This site on a bacterial SDR family NAD(P)-dependent oxidoreductase poses a mixed chemical problem. Nonpolar side chains, exposed backbone and charged groups lie close together, so a binder must cover the greasy surfaces without stranding the polar ones. All structures and binding outcomes here are computed, and none has been tested by experiment.

Target sequence: MTTTTEDRPTSHPPLTGTSALVTGGSRGIGAAIARRLAADGADVALTYVSAEERAKEVAEDIRALGRRALAIRADSASPTEPVEAVHRTAREFGRLDILVNNAGIFPAGPLEELTPDTIDRALAVHVRAALLAAQAAAGHMRAGGRIVTIGSNLADRVPRSGITLYAASKSALNGLTKGLARDLGPRGITANLVHPGSTDTDMNPADSDRADGQRALTALGRYGTPEGIAATVAHLVHPDAGGTTGAAFTVDAGANA

Starting minibinder, 63 residues: SRYVVLYIDNDQGAYNILAMLLDLMENGDTEAAEALRAEGREMAESFDPDDRKQYLAALEKIV

Computed backbone of the complex, before any changes:
């Protein structure tokens, strides 16, 4: 008796039957990830803090694709709200297979103006929330679980002053990802990191000469897109990607090369 | 305080304008910095009100 892969249904998207949580999913890279995972078949929950109307629009787009969607208010600076969002996603969808740690803040300015409260907030949002969400998600996951964290190419190259806290807190995600890969690999759960660079958004390019100068500093001569970041995430959460764990992928059009 | 914290849901375009503004101000290129601030204000028109308020304040603090 011969069994072939051609006998399997080919009409099902690759993430059909899975569920995902995307933190910070109301705009930009987070929204692109949430929409892409839904297009690939997942039910998707997303978190937001202040952009409720945008978050509901993303949820409606997901539902229009025939998936379940949930927009959850959760402040990643809270020690409890990221964990609660994980548990709510798992409860509402009956499972949790994919966690995307994308929520972030951008602290910047003169080093002498940096305060302990700002340091604590950035560490809480970028590092503590990602780790606590991963811990909670792992309690719901089975073999085939996927954790992807969104860092920054500034984690690996700091080209200007004023961003020490941002760079340090995003760089911590390199160690966090490797540690999660070792802790969760025996359970068949992968943990990977994506470092975006600058992306083109809906932003008006009224000063194209300046933007062209900055784009020329990349290897590709252009910025990336939120959809391009989402494509890398979609690869890393794919059922066939179980051999990739503890890895970091810089998606910055080669700006750091 | 000239230190800013942008709490917008990981919007790399918004972050890019602030990073470029920091660089222009560090280099003393105030004319280009003012042009970039104007681009940032234009982008912020698409933000939810709380995010817009934050972002506009951040643009004005980078000097």
């Amino acid at each position: 008796m011969t069994t072939t892969t051609e006998d399997r249904p080919t009409s099902h998207p690759p993430l059909t039957g899975t569920s995902a949580l995307v933190t910070g999913g109301s705009r930009g890279i987070g929204a692109a990830i949430a929409r892409r995972l839904a297009a690939d078949g997942a039910d998707v929950a997303l978190t937001y803090v202040s952009a409720e109307e945008r978050a509901k629009e993303v949820a409606e787009d997901i539902r229009a694709l025939g998936r379940r969607a949930l927009a959850i208010r959760a402040d990643s600076a809270s020690p409890t709200e990221p964990v609660e969002a994980v548990h709510r996603t798992a409860r509402e969808f009956g499972r949790l297979d994919i966690l995307v740690n994308n929520a972030g803040i951008f602290p910047a300015g003169p080093l002498e103006e940096l305060t302990p409260d700002t340091i604590d907030r950035a560490l809480a949002v970028h590092v503590r929330a990602a780790l606590l969400a991963a811990q909670a998600a792992a309690g719901h996951m089975r073999a085939g679980g996927r954790i992807v964290t969104i860092g920054s190419n500034l984690a690996d190259r700091v080209p200007r002053s004023g961003i020490t806290l941002y760079a340090a807190s995003k760089s911590a995600l390199n160690g966090l990802t490797k540690g999660l890969a070792r802790d969760l690999g025996p359970r068949g759960i992968t943990a990977n990191l994506v470092h975006p660079g600058s992306t083109d958004t809906d932003m008006n390019p009224a000063d194209s000469d300046r933007a062209d100068g900055q784009r020329a500093l990349t290897a590709l001569g252009r910025y990336g897109t939120p959809e391009g970041i989402a494509a890398t995430v979609a690869h890393l959460v794919h059922p066939d990607a179980g051999g990739t764990t503890g890895a970091a992928f810089t998606v910055d059009a080669g700006a750091n090369a | 305080s000239r230190y800013v914290v942008l709490y917008i849901d990981n919007d790399q375009g918004a972050y890019n304008i602030l990073a470029m503004l920091l660089d222009l101000m560090e280099n003393g290129d105030t004319e280009a910095a003012e042009a970039l601030r104007a681009e940032g204000r234009e982008m912020a028109e698409s933000f939810d009100p709380d995010d817009r308020k934050q972002y506009l304040a951040a643009l004005e603090k980078i000097v």

Each candidate is compared with its parent, the best design so far. Residues belong to the binder unless marked as the target's.

## Candidate 1: I8F

The binder with I8F is predicted to be comparable to the parent. Either side chain at this loop position rests against target R27, while F47 loses that contact. The ring apparently adds little, and the mutation is dropped.

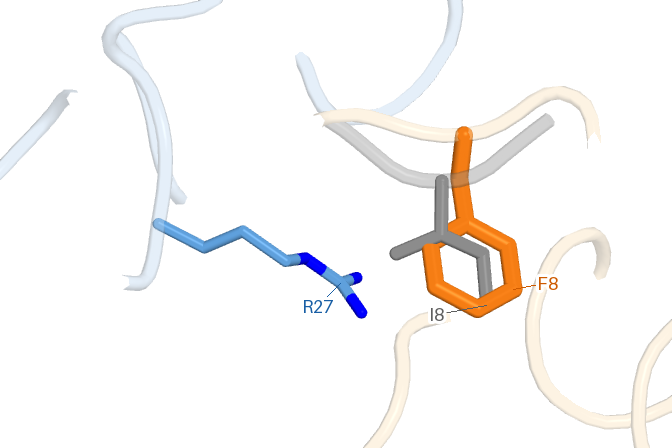
I8F beside target R27, with the old side chain gray, the new one orange and target residues blue. Here and below, any dashes link polar atoms that lie close in one sampled model; the text follows the consensus of the predictions, so the two can differ.

## Candidate 2: I17T

With I17T in the binder, predicted affinity holds. This first-helix position still touches target M203, suggesting that a smaller, more polar side chain suffices here. The parent stays.

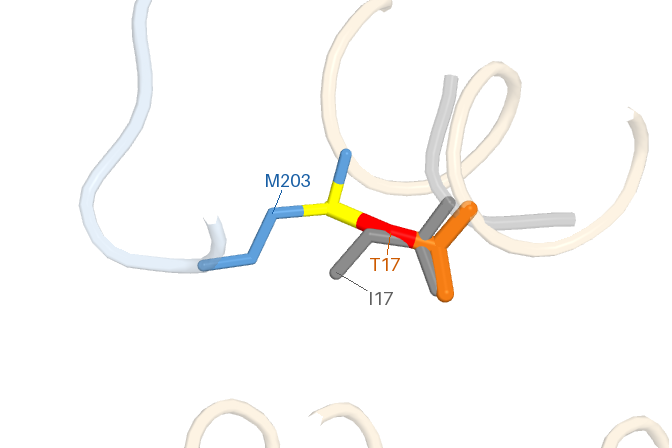
I17T beside target M203.

## Candidate 3: Y7K/N10Y

Modelled binding after Y7K/N10Y is weaker. In the loop, K7 keeps contact with target I105 but brings positive charge near target R121. Y10 trades hydrogen bonds with target N102 for one to the backbone of target G151. Either repulsion or the lost bonds could be responsible.

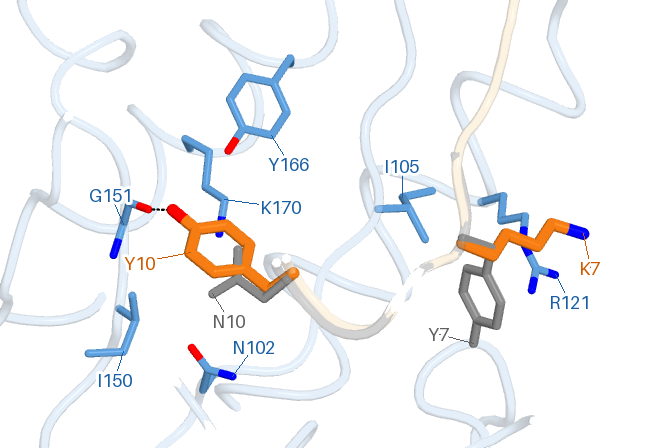
Y7K/N10Y among target N102, I105, R121 and G151.

## Candidate 4: V5H/I8Q

Introducing V5H/I8Q lowers predicted affinity. In the parent, strand residue V5 lies against target I105 and P107, and I8 against target R27. Both replacements are more polar, which may spoil that packing, but the variant's placement is too uncertain to assign contacts.

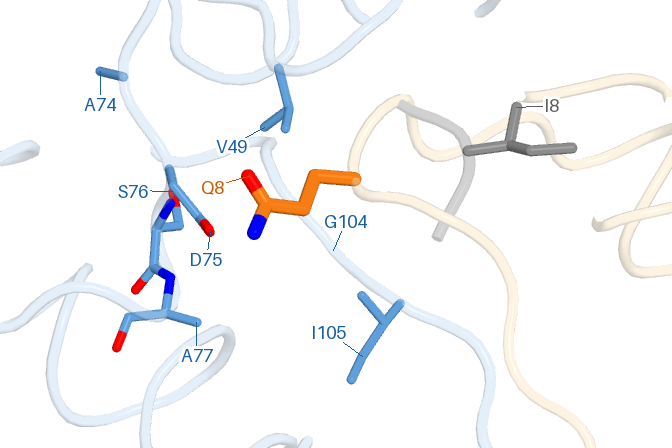
I8Q laid onto the parent's pose, near target V49, G104 and I105.

## Candidate 5: Y3W

Y3W loosens the binder's modelled grip. Y3, just before the strand, nestles among target P107 to P110, E113, L114 and T118. Tryptophan keeps these partners, reaches target L165 and hydrogen-bonds to the backbone of target P110. Elsewhere, S1 loses its hydrogen bond to target E113, and F47 leaves target R27. The contacts do not clearly explain the decline.

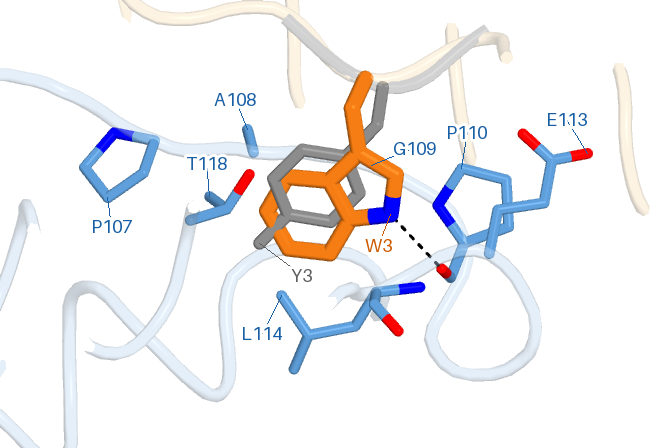
Y3W among target P107 to P110, E113, L114 and T118.

## Candidate 6: V4Y/Y7L

For V4Y/Y7L, binding is expected to be weaker than the parent's. Y4 preserves the strand's backbone pairing with target A108 and also touches target F106. L7 leaves target I105 for target R121, possibly a poor exchange for a nonpolar group, though neither mutation is isolated.

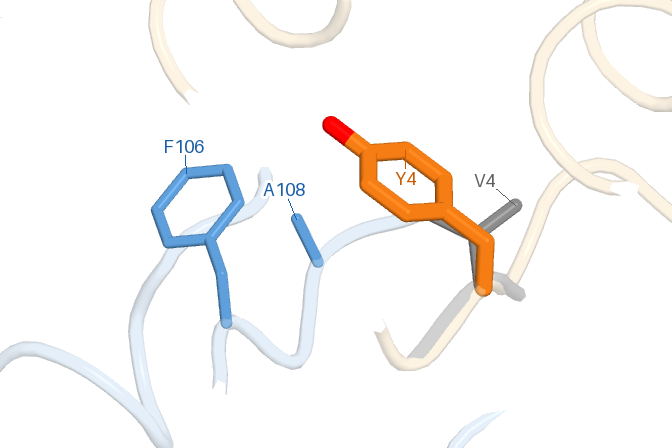
V4Y beside target F106 and A108.

## Candidate 7: Y7E

The binder with Y7E is predicted to be stronger than the parent. Glutamate retains contact with target I105 and adds a salt bridge to target R121. Complementary charge is the likely reason, consistent with the decline when lysine was tried here alongside N10Y. This becomes the parent.

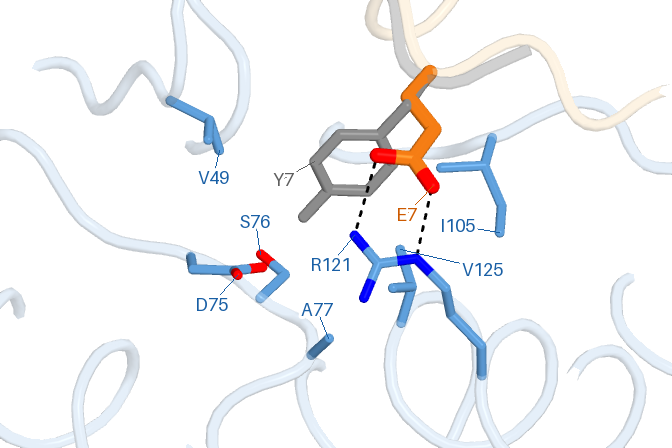
Y7E near target I105 and R121.

## Candidate 8: I8F/N16P/I17L/L18A

With I8F/N16P/I17L/L18A, predicted affinity rises. The pose shifts, and F8 moves from target R27 to M203. In the first helix, L17 also meets target M203, with which I17 had no steady contact in the parent. P16 gives up hydrogen bonds to target S198 and Y223 and rests against target N204, while A18 keeps contact with target F106.

D11 loses its salt bridge to target R27 and settles against target G104 and I105. Better nonpolar coverage of the methionine may help, but no single mutation can be credited. All four are carried forward.

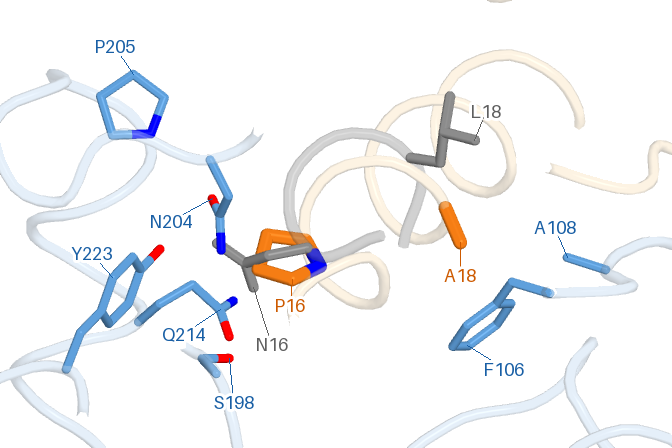
N16P and L18A near target F106, S198, N204 and Y223.

## Candidate 9: F47R

Modelled binding after F47R is much weaker. Loop residue F47 lies against target M203, whereas arginine only grazes target D202 and M203. The nearby acid evidently does not compensate for losing the nonpolar ring.

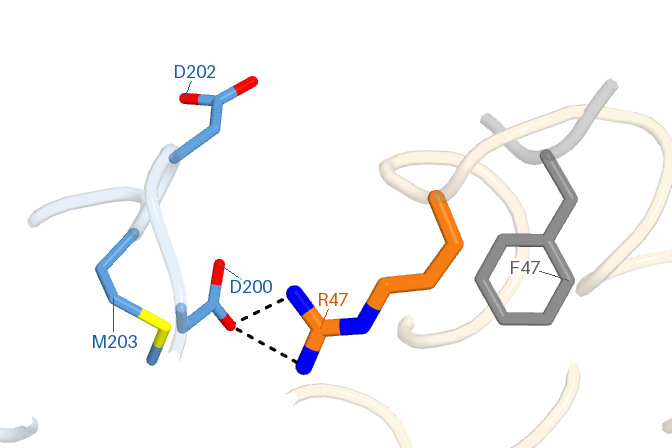
F47R near target D200, D202 and M203.

## Candidate 10: E7D

Introducing E7D leaves predicted affinity about the same. The shorter acid still touches target I105 and pairs with target R121, suggesting that charge matters more than reach. The parent keeps E7.

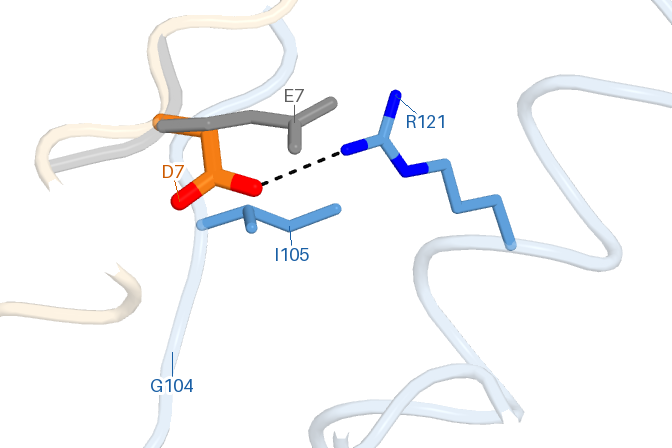
E7D near target G104, I105 and R121.

## Candidate 11: L22V

L22V loosens the modelled grip. From the first helix, L22 spans target A108, G109, R160 and G162. Valine reaches only the latter pair, so it is probably too short to bridge both stretches of the target.

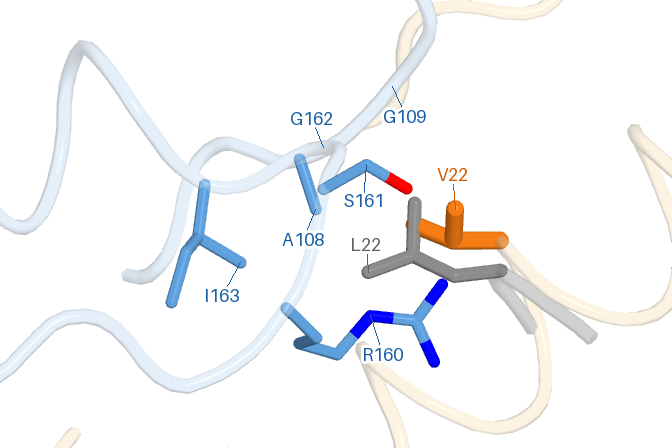
L22V between target A108–G109 and R160–I163.

## Candidate 12: V5F

For V5F, binding is expected to be far weaker than the parent's. Phenylalanine retains target I105 and P107 and extends to target T118 and R121. Added contact brings no benefit, perhaps because the ring crowds the space beside the paired strands.

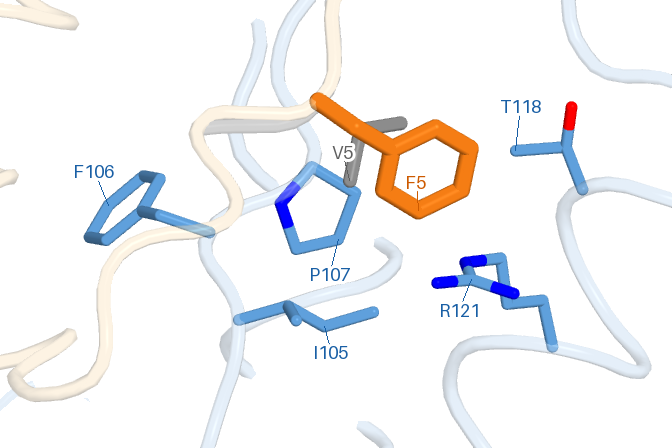
V5F among target I105, P107, T118 and R121.

## Candidate 13: Y3L/L22Q

The binder with Y3L/L22Q is predicted to be much weaker than the parent. L3 loses target P107 to P110, and Q22 exchanges leucine's packing for a hydrogen bond to target R160. R2 also loses its salt bridge to target E113. Both mutations withdraw from target A108 and G109, a plausible shared cause.

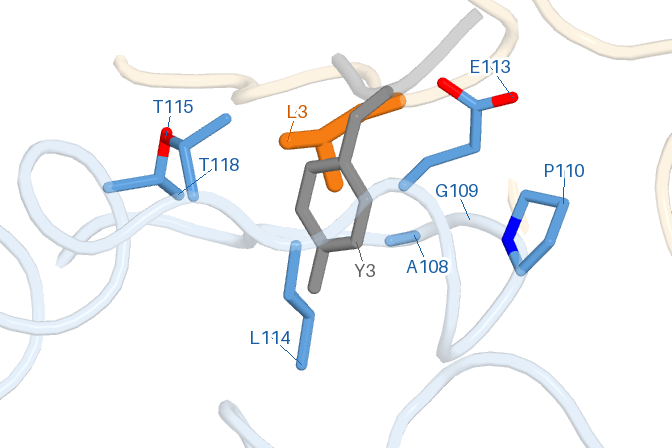
Y3L near target A108 to P110, E113, L114 and T118.

## Candidate 14: F8M/L17I

With F8M/L17I, predicted affinity falls. M8 still meets target M203, but I17, branched closer to its backbone, only brushes it. Poorer coverage of that methionine may explain the decline, although the mutations are not separated.

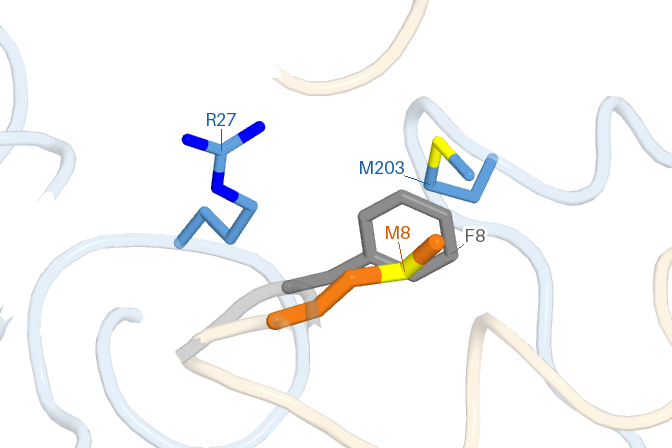
F8M near target R27 and M203.

## Candidate 15: M20V/S46N

Modelled binding after M20V/S46N is stronger. In the first helix, V20 lies against target R210 as methionine did. Loop residue S46 hardly touched target D202, and N46 has no steady partner. E26 gains a hydrogen bond to target S161, but these small changes leave the improvement largely unexplained. Both mutations join the parent.

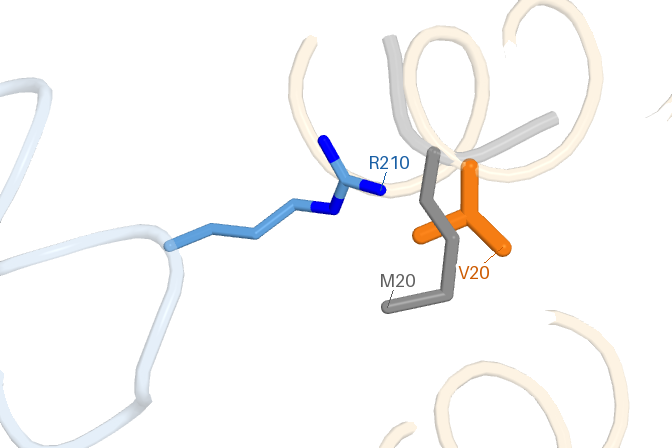
M20V beside target R210.

## Candidate 16: E7R/L22I/E39R/F47L

Introducing E7R/L22I/E39R/F47L sharply lowers predicted affinity. R7 replaces the salt bridge to target R121 with a like-charge approach, and R39, in the second helix, forfeits the bridge to target R210. I22 loses target A108 and G109, and L47 has no steady hold on target M203. Any of these losses could contribute.

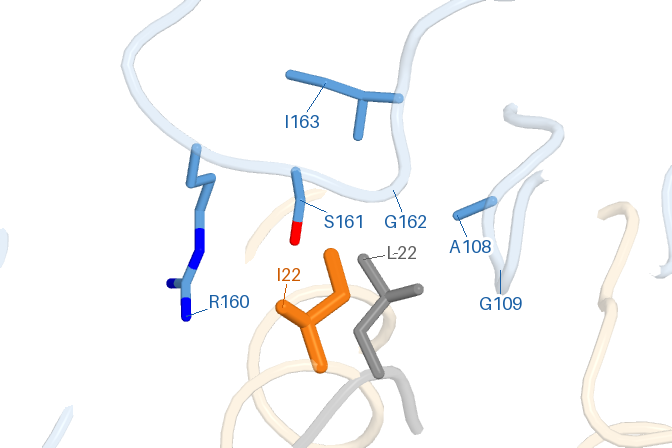
L22I between target A108–G109 and R160–I163.

## Candidate 17: D9L/A19P/L22I/D48E

D9L/A19P/L22I/D48E greatly loosens the modelled grip. No reliable placement emerges, so only the parent's contacts offer clues. Loop residue D9 hydrogen-bonds to target S26, S50 and the backbone of V49 to A51, which a leucine side chain cannot do. Proline may distort the helix where A19's backbone bonds to target R160. L22's packing and D48's salt bridge to target R54 are also at risk.

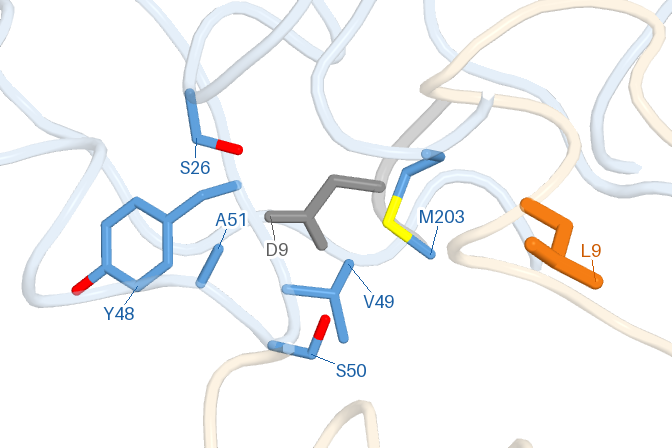
D9L laid onto the parent's pose, near target S26 and Y48 to A51.

## Candidate 18: A19E/R41M

For A19E/R41M, binding is expected to be weaker than the parent's. E19 gains a salt bridge to target R210 and a hydrogen bond to target Q214, but loses the backbone bond to target R160. Position 41, in the second helix, has no steady target contact before or after. D11 loses target G104, I105 and Y166, which may outweigh the new interactions.

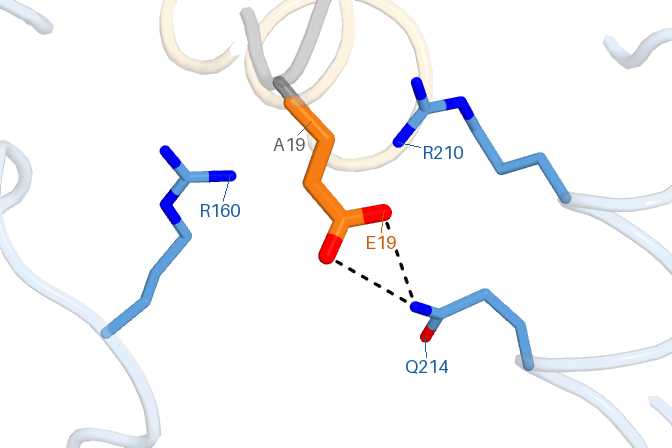
A19E near target R160, R210 and Q214.

## What the predictions favor

The best design is candidate 15, carrying Y7E/I8F/N16P/I17L/L18A/M20V/S46N. Its interface is modelled with confidence, and it is predicted to bind far better than the starting design.

Final sequence: SRYVVLEFDNDQGAYPLAAVLLDLMENGDTEAAEALRAEGREMAENFDPDDRKQYLAALEKIV

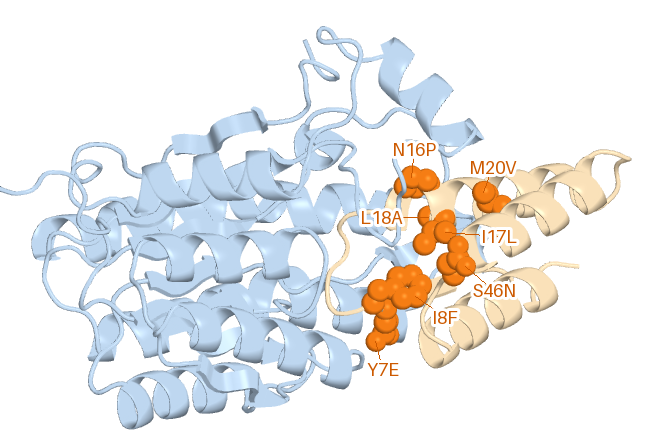
The final complex, with the target pale blue, the binder pale orange and side chains that differ from the start as orange spheres.

The predictions favor a short strand whose V4 and L6 backbones pair with target A108 and F106, with tyrosine at position 3 and compact valine at 5. Leucine at 22 bridges target A108–G109 and R160–G162, while nonpolar F8, L17 and F47 cover target M203.

An acid at position 7, glutamate or aspartate, suits target R121. The final model also pairs D11 with target K170, D23 and E26 with target R160, and E39 with target R210, while D9 anchors a hydrogen-bond network. These assignments are less certain, since none was varied alone.

The predictions argue against larger rings at 3 and 5, a shorter side chain at 22, arginine at 47 and, from combined mutations only, positive charge at 7 or 39. They favor matched size and charge over extra contact.